# Side-chain substitutions in a minibinder against a Limosilactobacillus esterase

The target was an esterase from Limosilactobacillus, or possibly one domain of that enzyme, and the binder was a 75-residue miniprotein.

Target sequence: MQVGYLIHGTSTRDDDWFPWLEASLKPQVNLERLWLPQPFDPDPLEWERAMEEQMNPVAGTLLVAHSLGCLATLRYIEQNTVKDLRLVLVGAFDQPLPAYPQLEAFCQPPLDYAQIKTKVSAATIITARDDYIAPADLAVQVAQRLAAKLIELSTGGHFLTSDGYQQFPLVKAECLKLID

Starting binder: MRRLSEAERRRVRELRAEYPNAEPIPVYYFNGETGKVVRFDYLFDPDTERSHEYTETPYEIDSDDPALLADVEEV

The site centred on the target's strand from Lys149 to Leu153, flanked by helical surfaces around Val140 and Ala173 and by the loop residue Arg129. Below, residues numbered above 75 belong to the target and the rest to the binder. All structures and effects on binding were computed by a prediction model, not measured in a laboratory. Each step modified the best design so far, called the parent sequence.

## Step 1. V27L

Val27, in the binder's first strand, packed against the target's Lys149. The predicted consequence of V27L for complex formation was a large loss. The variant could not be placed confidently on the target, so its contacts were unknown. Valine's compact, β-branched side chain favours strands, and leucine may have fitted less well. The parent sequence was kept.

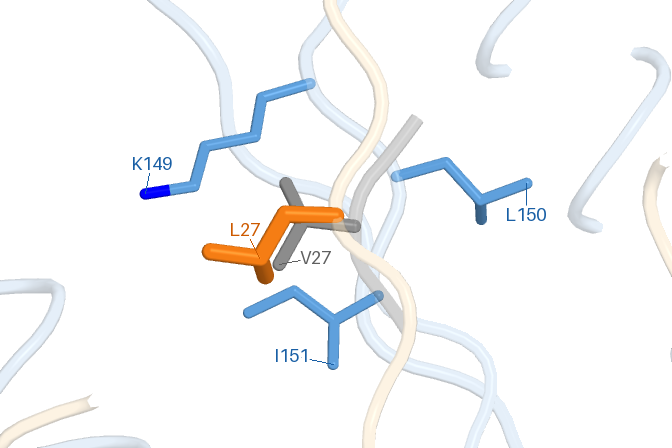
V27L laid onto the earlier pose near Lys149, Leu150 and Ile151, with the old side chain gray, the new one orange and target residues blue. Here and below, any dashes link polar atoms that lie close in one sampled model; the text goes by what most predictions agree on, which may be fewer bonds.

## Step 2. V27M and D71Y

V27M again replaced the valine against Lys149, while D71Y replaced a loop aspartate that formed a salt bridge with the target's Arg129. In this mutant, predicted binding was greatly diminished. Again no reliable binding position emerged. A longer side chain at 27 may have sufficed, as with leucine, although the missing charge at 71 could have contributed. Neither substitution was retained.

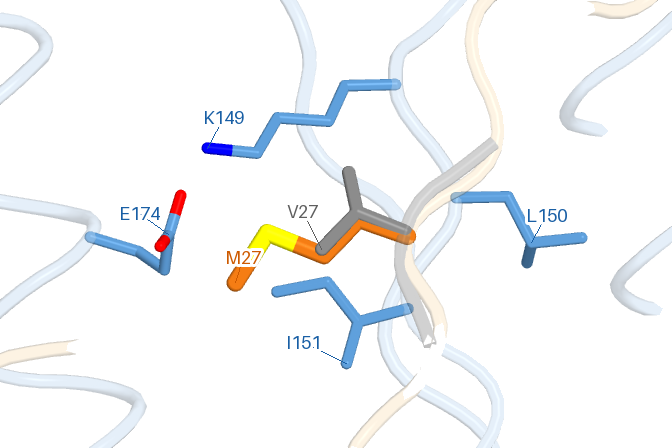
V27M laid onto the earlier pose beside Lys149, Leu150 and Ile151.

## Step 3. F44P and E49Q

Phe44, in the second strand, lay against the target's Pro169, Leu170 and Ala173; Glu49, in the third, formed a salt bridge with Lys172. After F44P and E49Q, the binder was predicted to hold the target far more loosely than the parent sequence did. Its placement was uncertain. Proline removes the aromatic ring and disrupts strand hydrogen bonding, while glutamine removes the charge, and these effects could not be separated. The pair was discarded.

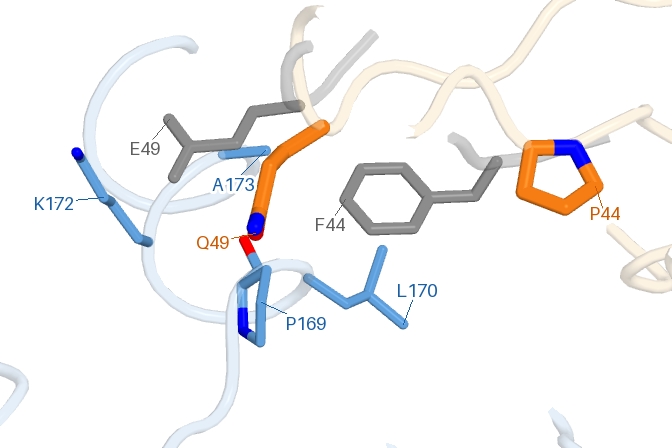
E49Q and F44P laid onto the earlier pose near Pro169, Leu170, Lys172 and Ala173.

## Step 4. P26R and L69F

Pro26, in the first strand, packed on the target's Glu152 and paired with its backbone. The loop residue Leu69 touched Val140 and Glu152, and its backbone hydrogen-bonded to Arg129. With P26R and L69F, the binder was predicted to bind more tightly. Arg26 kept the backbone pairing and added a salt bridge to Glu152 and a hydrogen bond to Ser154, despite lying near the like-charged Arg129. Phe69 packed on Val140 and Leu150, and Tyr28 gained a hydrogen bond to Glu152. The new charge pair was a plausible cause, though it was not isolated. This variant became the parent sequence.

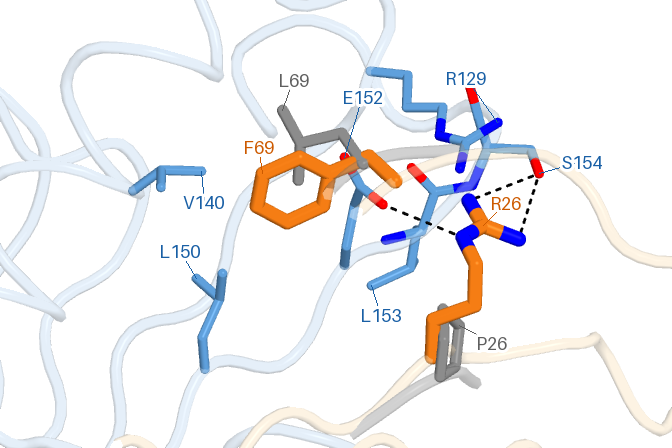
P26R and L69F with Arg129, Val140, Leu150, Glu152 and Ser154.

## Step 5. F44L and A70S

F44L replaced the ring covering Pro169, Leu170 and Ala173, and A70S replaced a loop alanine that only grazed Arg129. The computed effect on complex formation was a large loss. Neither new residue kept a steady target contact, and the binder's Ile25 lost its packing on Ile151 and Leu170. Leucine was probably too small to cover this nonpolar patch, although serine's share was unknown. The parent sequence stood.

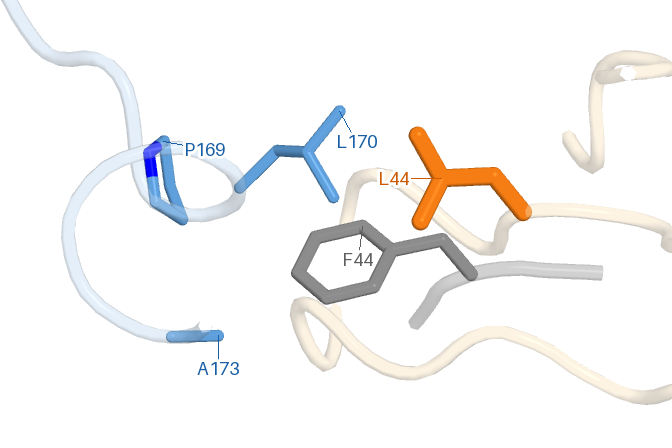
F44L beside Pro169, Leu170 and Ala173.

## Step 6. Y28H

Tyr28, in the first strand, packed on the target's Leu150, paired with its backbone and hydrogen-bonded to Glu152. In the Y28H mutant, predicted binding was preserved. His28 reproduced these interactions, presumably because it too offers a flat ring with a hydrogen-bond donor. The substitution was not adopted at this step.

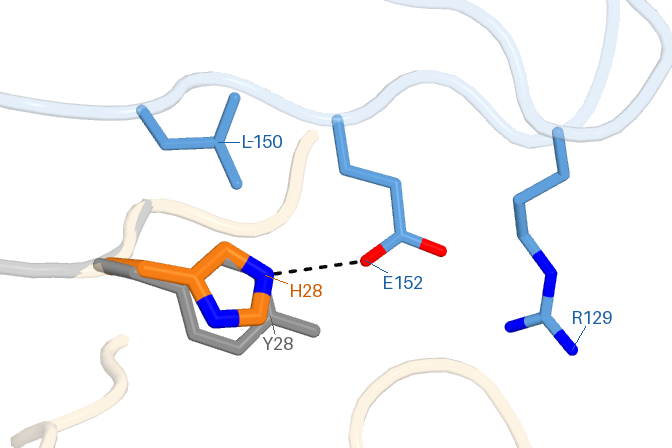
Y28H with Arg129, Leu150 and Glu152.

## Step 7. Y29L and E49F

Tyr29, in the first strand, rested on Lys149, and Glu49 formed its salt bridge with Lys172. After Y29L and E49F, the modelled binder held the target about as tightly as the parent sequence did. Leu29 still touched Lys149, while Phe49 packed on Pro169, Lys172 and Ala173. Nonpolar contact apparently compensated for the lost charge pair. The parent sequence was unchanged.

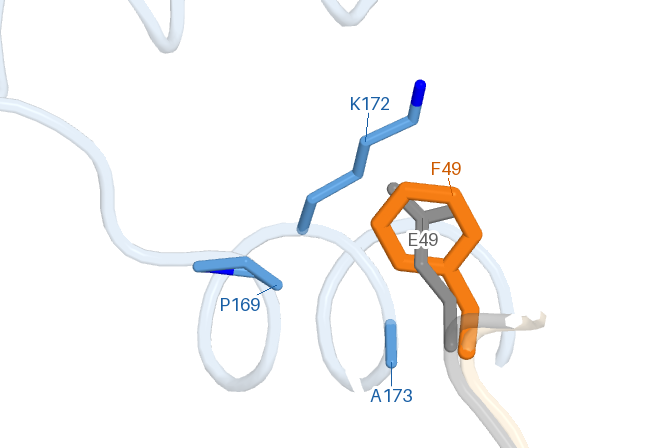
E49F with Pro169, Lys172 and Ala173.

## Step 8. Y59P and F69D

Tyr59, in the fourth strand, had no steady target contact, whereas Phe69 packed on Val140 and Leu150 and bonded to Arg129 through its backbone. With Y59P and F69D, the binder was expected to bind much like the parent sequence. Neither new residue engaged the target steadily, and the hydrogen bonds from Arg26 to Ser154 and Tyr28 to Glu152 disappeared. The contacts did not explain this tolerance, and the pair was not kept.

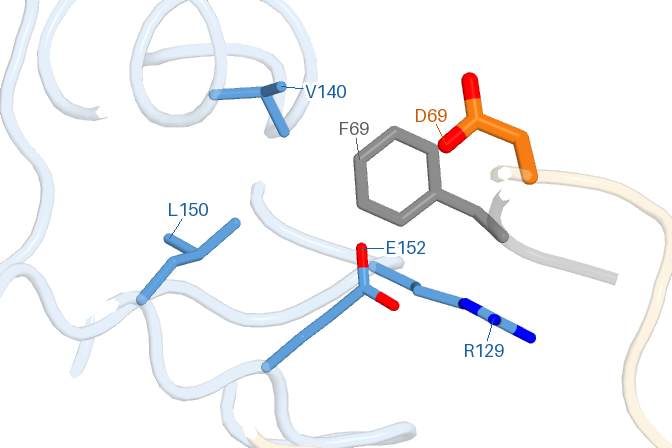
F69D near Arg129, Val140, Leu150 and Glu152.

## Step 9. Y28W and Y29M

Y28W replaced the tyrosine against Leu150 and Glu152, and Y29M the one against Lys149. Together they made no appreciable difference to predicted complex formation. Trp28 kept the backbone pairing and the contact with Leu150, but packed on Glu152 instead of hydrogen-bonding to it. Met29 still lay on Lys149. Both positions seemed to accept varied side chains while the strands stayed paired. Neither substitution was carried forward.

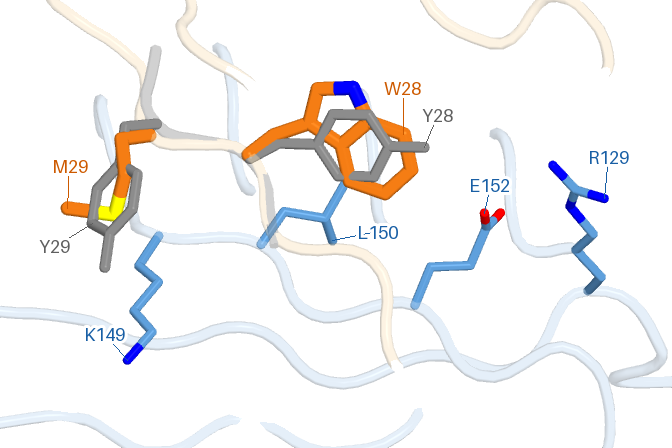
Y28W and Y29M with Arg129, Lys149, Leu150 and Glu152.

## Step 10. R26K and F30L

Arg26 bonded to Glu152 and Ser154, while Phe30, further along the same strand, packed on the target's Ala143, Gln144 and Leu150. In the R26K and F30L mutant, computed binding was about the same. Lys26 retained the salt bridge but not the bond to Ser154, and Leu30 only brushed Ala147. Either positive residue thus appeared adequate at 26, while the reduced packing at 30 carried no evident cost. The parent sequence remained.

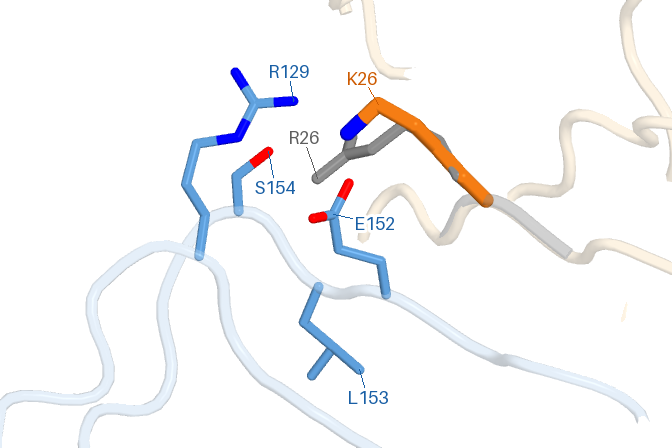
R26K with Arg129, Glu152, Leu153 and Ser154.

## Step 11. Y28H and F69L

Y28H again replaced the tyrosine against Leu150 and Glu152, this time with F69L, which restored leucine where phenylalanine had touched Val140, Leu150 and Arg129. After these substitutions, the binder was predicted to hold the target more tightly than the parent sequence did. His28 kept the tyrosine's interactions. Leu69 packed on Ala136, Val140 and Glu152, and the binder's Leu68 now reached Val140. Since Y28H alone had been neutral, the gain probably came from better seating of the loop by leucine, alone or together with histidine. This became the parent sequence.

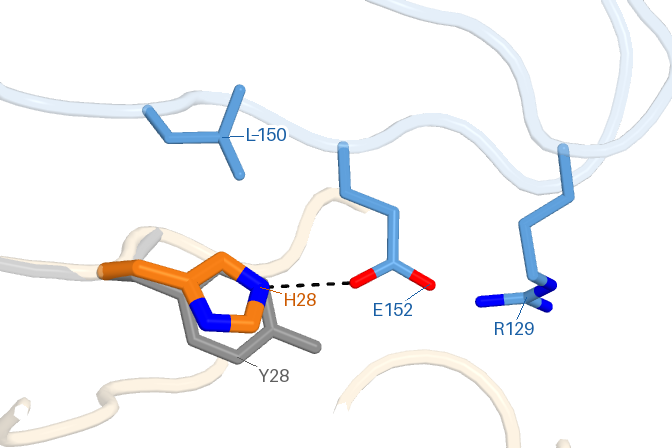
Y28H beside Arg129, Leu150 and Glu152.

## Step 12. F30K and E49D

Phe30 packed on Ala143, Gln144, Ala147 and Leu150, and Glu49 paired with Lys172. With F30K and E49D, the modelled binder bound far more loosely. Lys30 made no steady contact, and Asp49 only skimmed Pro169, Lys172 and Ala173. Since leucine had been tolerated at 30, a charge beside this largely nonpolar patch was a likelier problem than loss of the ring. Aspartate may also have been too short for the salt bridge. Both were discarded.

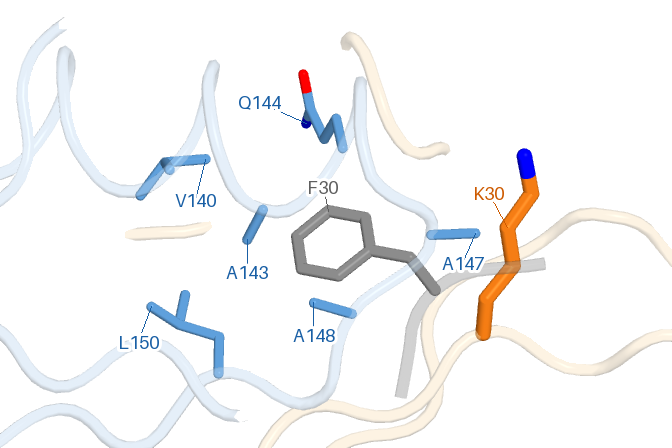
F30K near Val140, Ala143, Gln144, Ala147 and Leu150.

## Step 13. H28Y and S63A

His28 contacted Leu150 and Glu152, while the loop residue Ser63 lightly touched the target's Gln144. H28Y with S63A left predicted complex formation essentially unchanged. Tyr28 kept its pairing and packing with Leu150 but made no hydrogen bond to Glu152, and Ala63 remained at the fringe of Gln144. That hydrogen bond and the serine hydroxyl therefore seemed dispensable here. The parent sequence was retained.

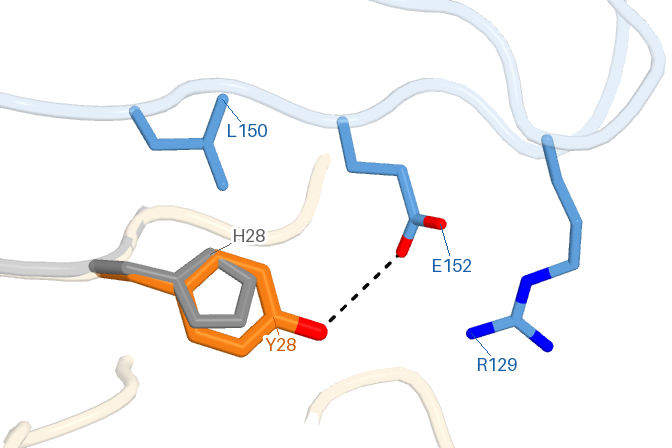
H28Y with Arg129, Leu150 and Glu152.

## Step 14. E49K and E74K

Glu49 formed the salt bridge with Lys172, and the loop residue Glu74 grazed Arg129. In the E49K and E74K mutant, predicted binding was diminished. Lys49 packed on Pro169 and Lys172, bringing like charges together, while Lys74 had no steady contact. Repulsion at 49 was the likely cause, although the second charge reversal could have added to it. Neither was kept.

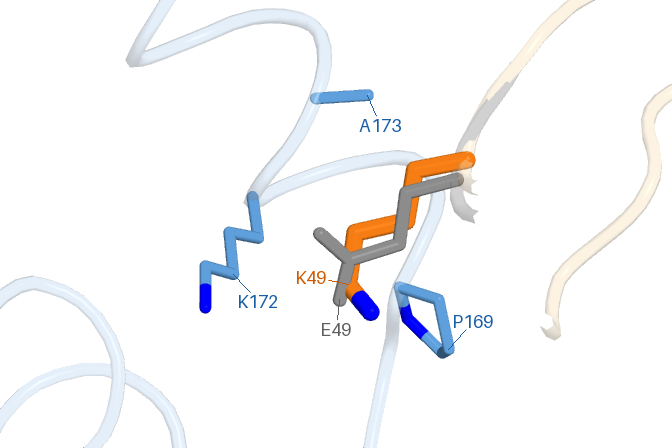
E49K with Pro169, Lys172 and Ala173.

## Step 15. A70E

Ala70, in the binder's loop, had no steady contact with the target. After A70E, the binder was expected to hold the target more tightly than the parent sequence did. Glu70 came only marginally into contact with Arg129 and Glu152, so direct contacts did not explain the gain. Longer-range attraction to Arg129 was one possibility. The variant became the parent sequence.

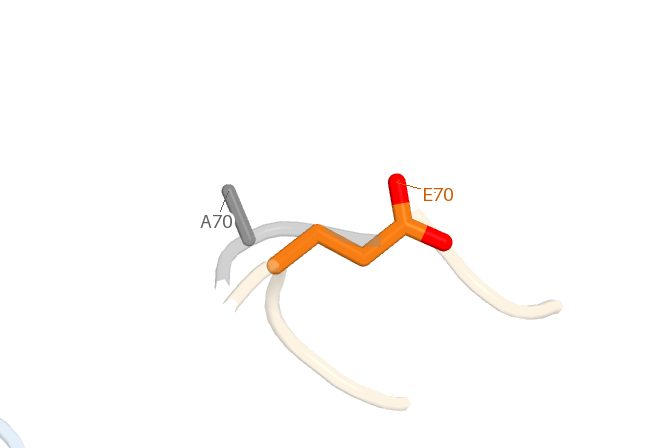
A70E, with no target residue close enough to be drawn.

## Step 16. P24F and E49R

Pro24, in the first strand, brushed the target's Leu153, and Glu49 paired with Lys172. With P24F and E49R, the binder was predicted to bind far more loosely. Phe24 touched Glu152, Leu153 and Ser154 only lightly, and Arg26 lost its salt bridge with Glu152. Arg49 packed on Pro169, Lys172 and Ala173 but, like lysine, set a positive charge beside Lys172. Repulsion and a disturbed first strand may both have mattered. The pair was discarded.

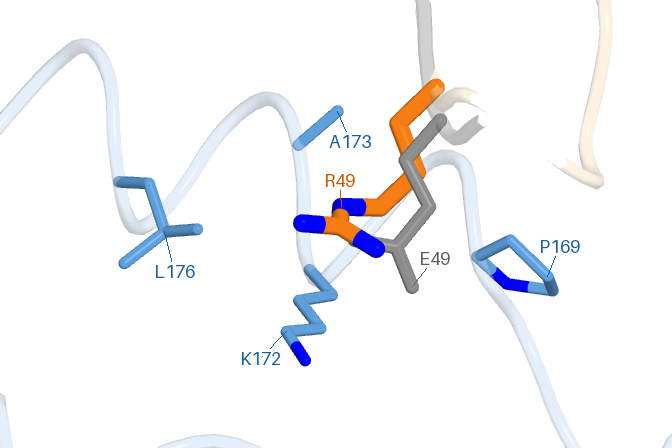
E49R with Pro169, Lys172, Ala173 and Leu176.

## Step 17. H28F and Y29W

His28 lay on Leu150 and hydrogen-bonded to Glu152, and Tyr29 rested on Lys149. The computed consequence of H28F and Y29W for complex formation was a loss. Phe28 and Trp29 kept the packing, but the bond to Glu152 vanished, as did the packing of Ser63 on Gln144 and Leu68 on Val140. Earlier variants had tolerated losing that bond, so added bulk or a shifted loop may have been responsible. The parent sequence stood.

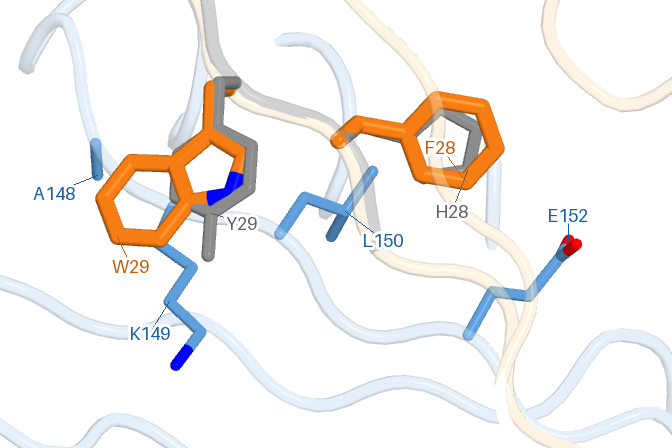
H28F and Y29W with Ala148, Lys149, Leu150 and Glu152.

## Step 18. E6A and L69E

Glu6, in the first helix, had no steady target contact, while Leu69 packed on Ala136, Val140 and Glu152. In the E6A and L69E mutant, predicted binding was greatly diminished. Ala6 made no steady contact either. Glu69 lost the packing and approached the like-charged Asp137, and Arg26 lost its salt bridge. Aspartate had been tolerated at 69 in an earlier parent sequence, so glutamate's longer reach towards Asp137, or the changed background, may have made the difference. Neither substitution was retained.

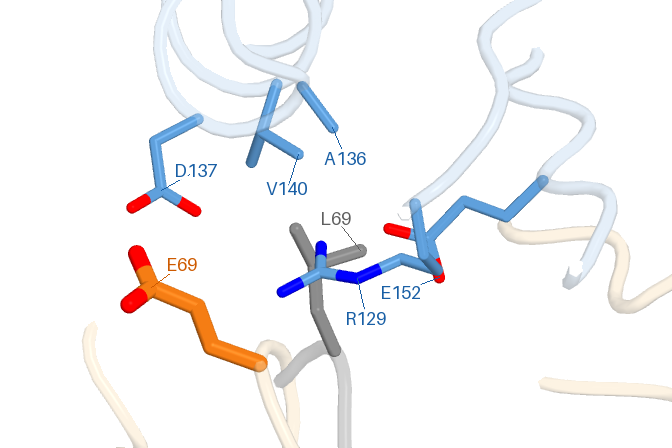
L69E near Arg129, Ala136, Asp137, Val140 and Glu152.

## The resulting design

The best design came from step 15 and carried P26R, Y28H and A70E. Its interface was modelled with confidence, and its predicted binding was far better than that of the starting binder.

Final binder: MRRLSEAERRRVRELRAEYPNAEPIRVHYFNGETGKVVRFDYLFDPDTERSHEYTETPYEIDSDDPALLEDVEEV

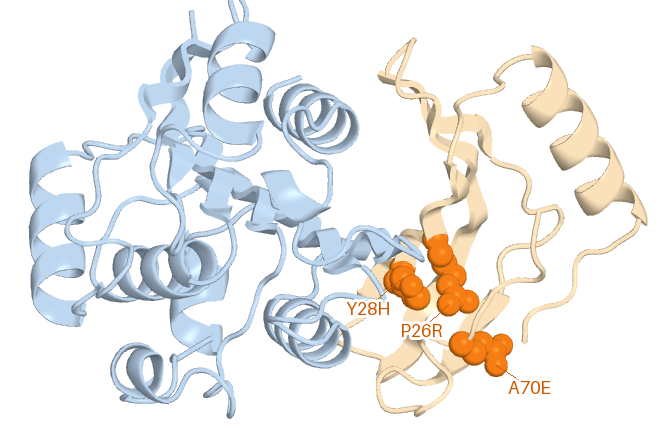
The final complex, with the target pale blue, the binder pale orange and side chains differing from the start shown as orange spheres.

## What the target asked of a binder

The predictions favoured a binder strand paired, through positions 26 and 28, with the backbone of the target's Glu152 and Leu150. Along it, they favoured arginine or lysine at 26, facing Glu152, valine at 27 and a nonpolar residue at 30. Ile25, never varied, packed on Ile151, Leu153 and Leu170. Histidine, tyrosine and tryptophan all served at 28, and tyrosine, leucine and methionine at 29.

On one flank, the models favoured phenylalanine at 44 over Pro169, Leu170 and Ala173, with glutamate or phenylalanine at 49 beside Lys172. On the other, they favoured leucine at 69 against Val140 and glutamate at 70, while Asp71 paired with Arg129.

Although most of the evidence came from paired substitutions, the predictions argued against longer side chains at 27, lysine at 30, loss of the ring at 44, positive charge at 49, glutamate at 69, and phenylalanine at 28 combined with tryptophan at 29.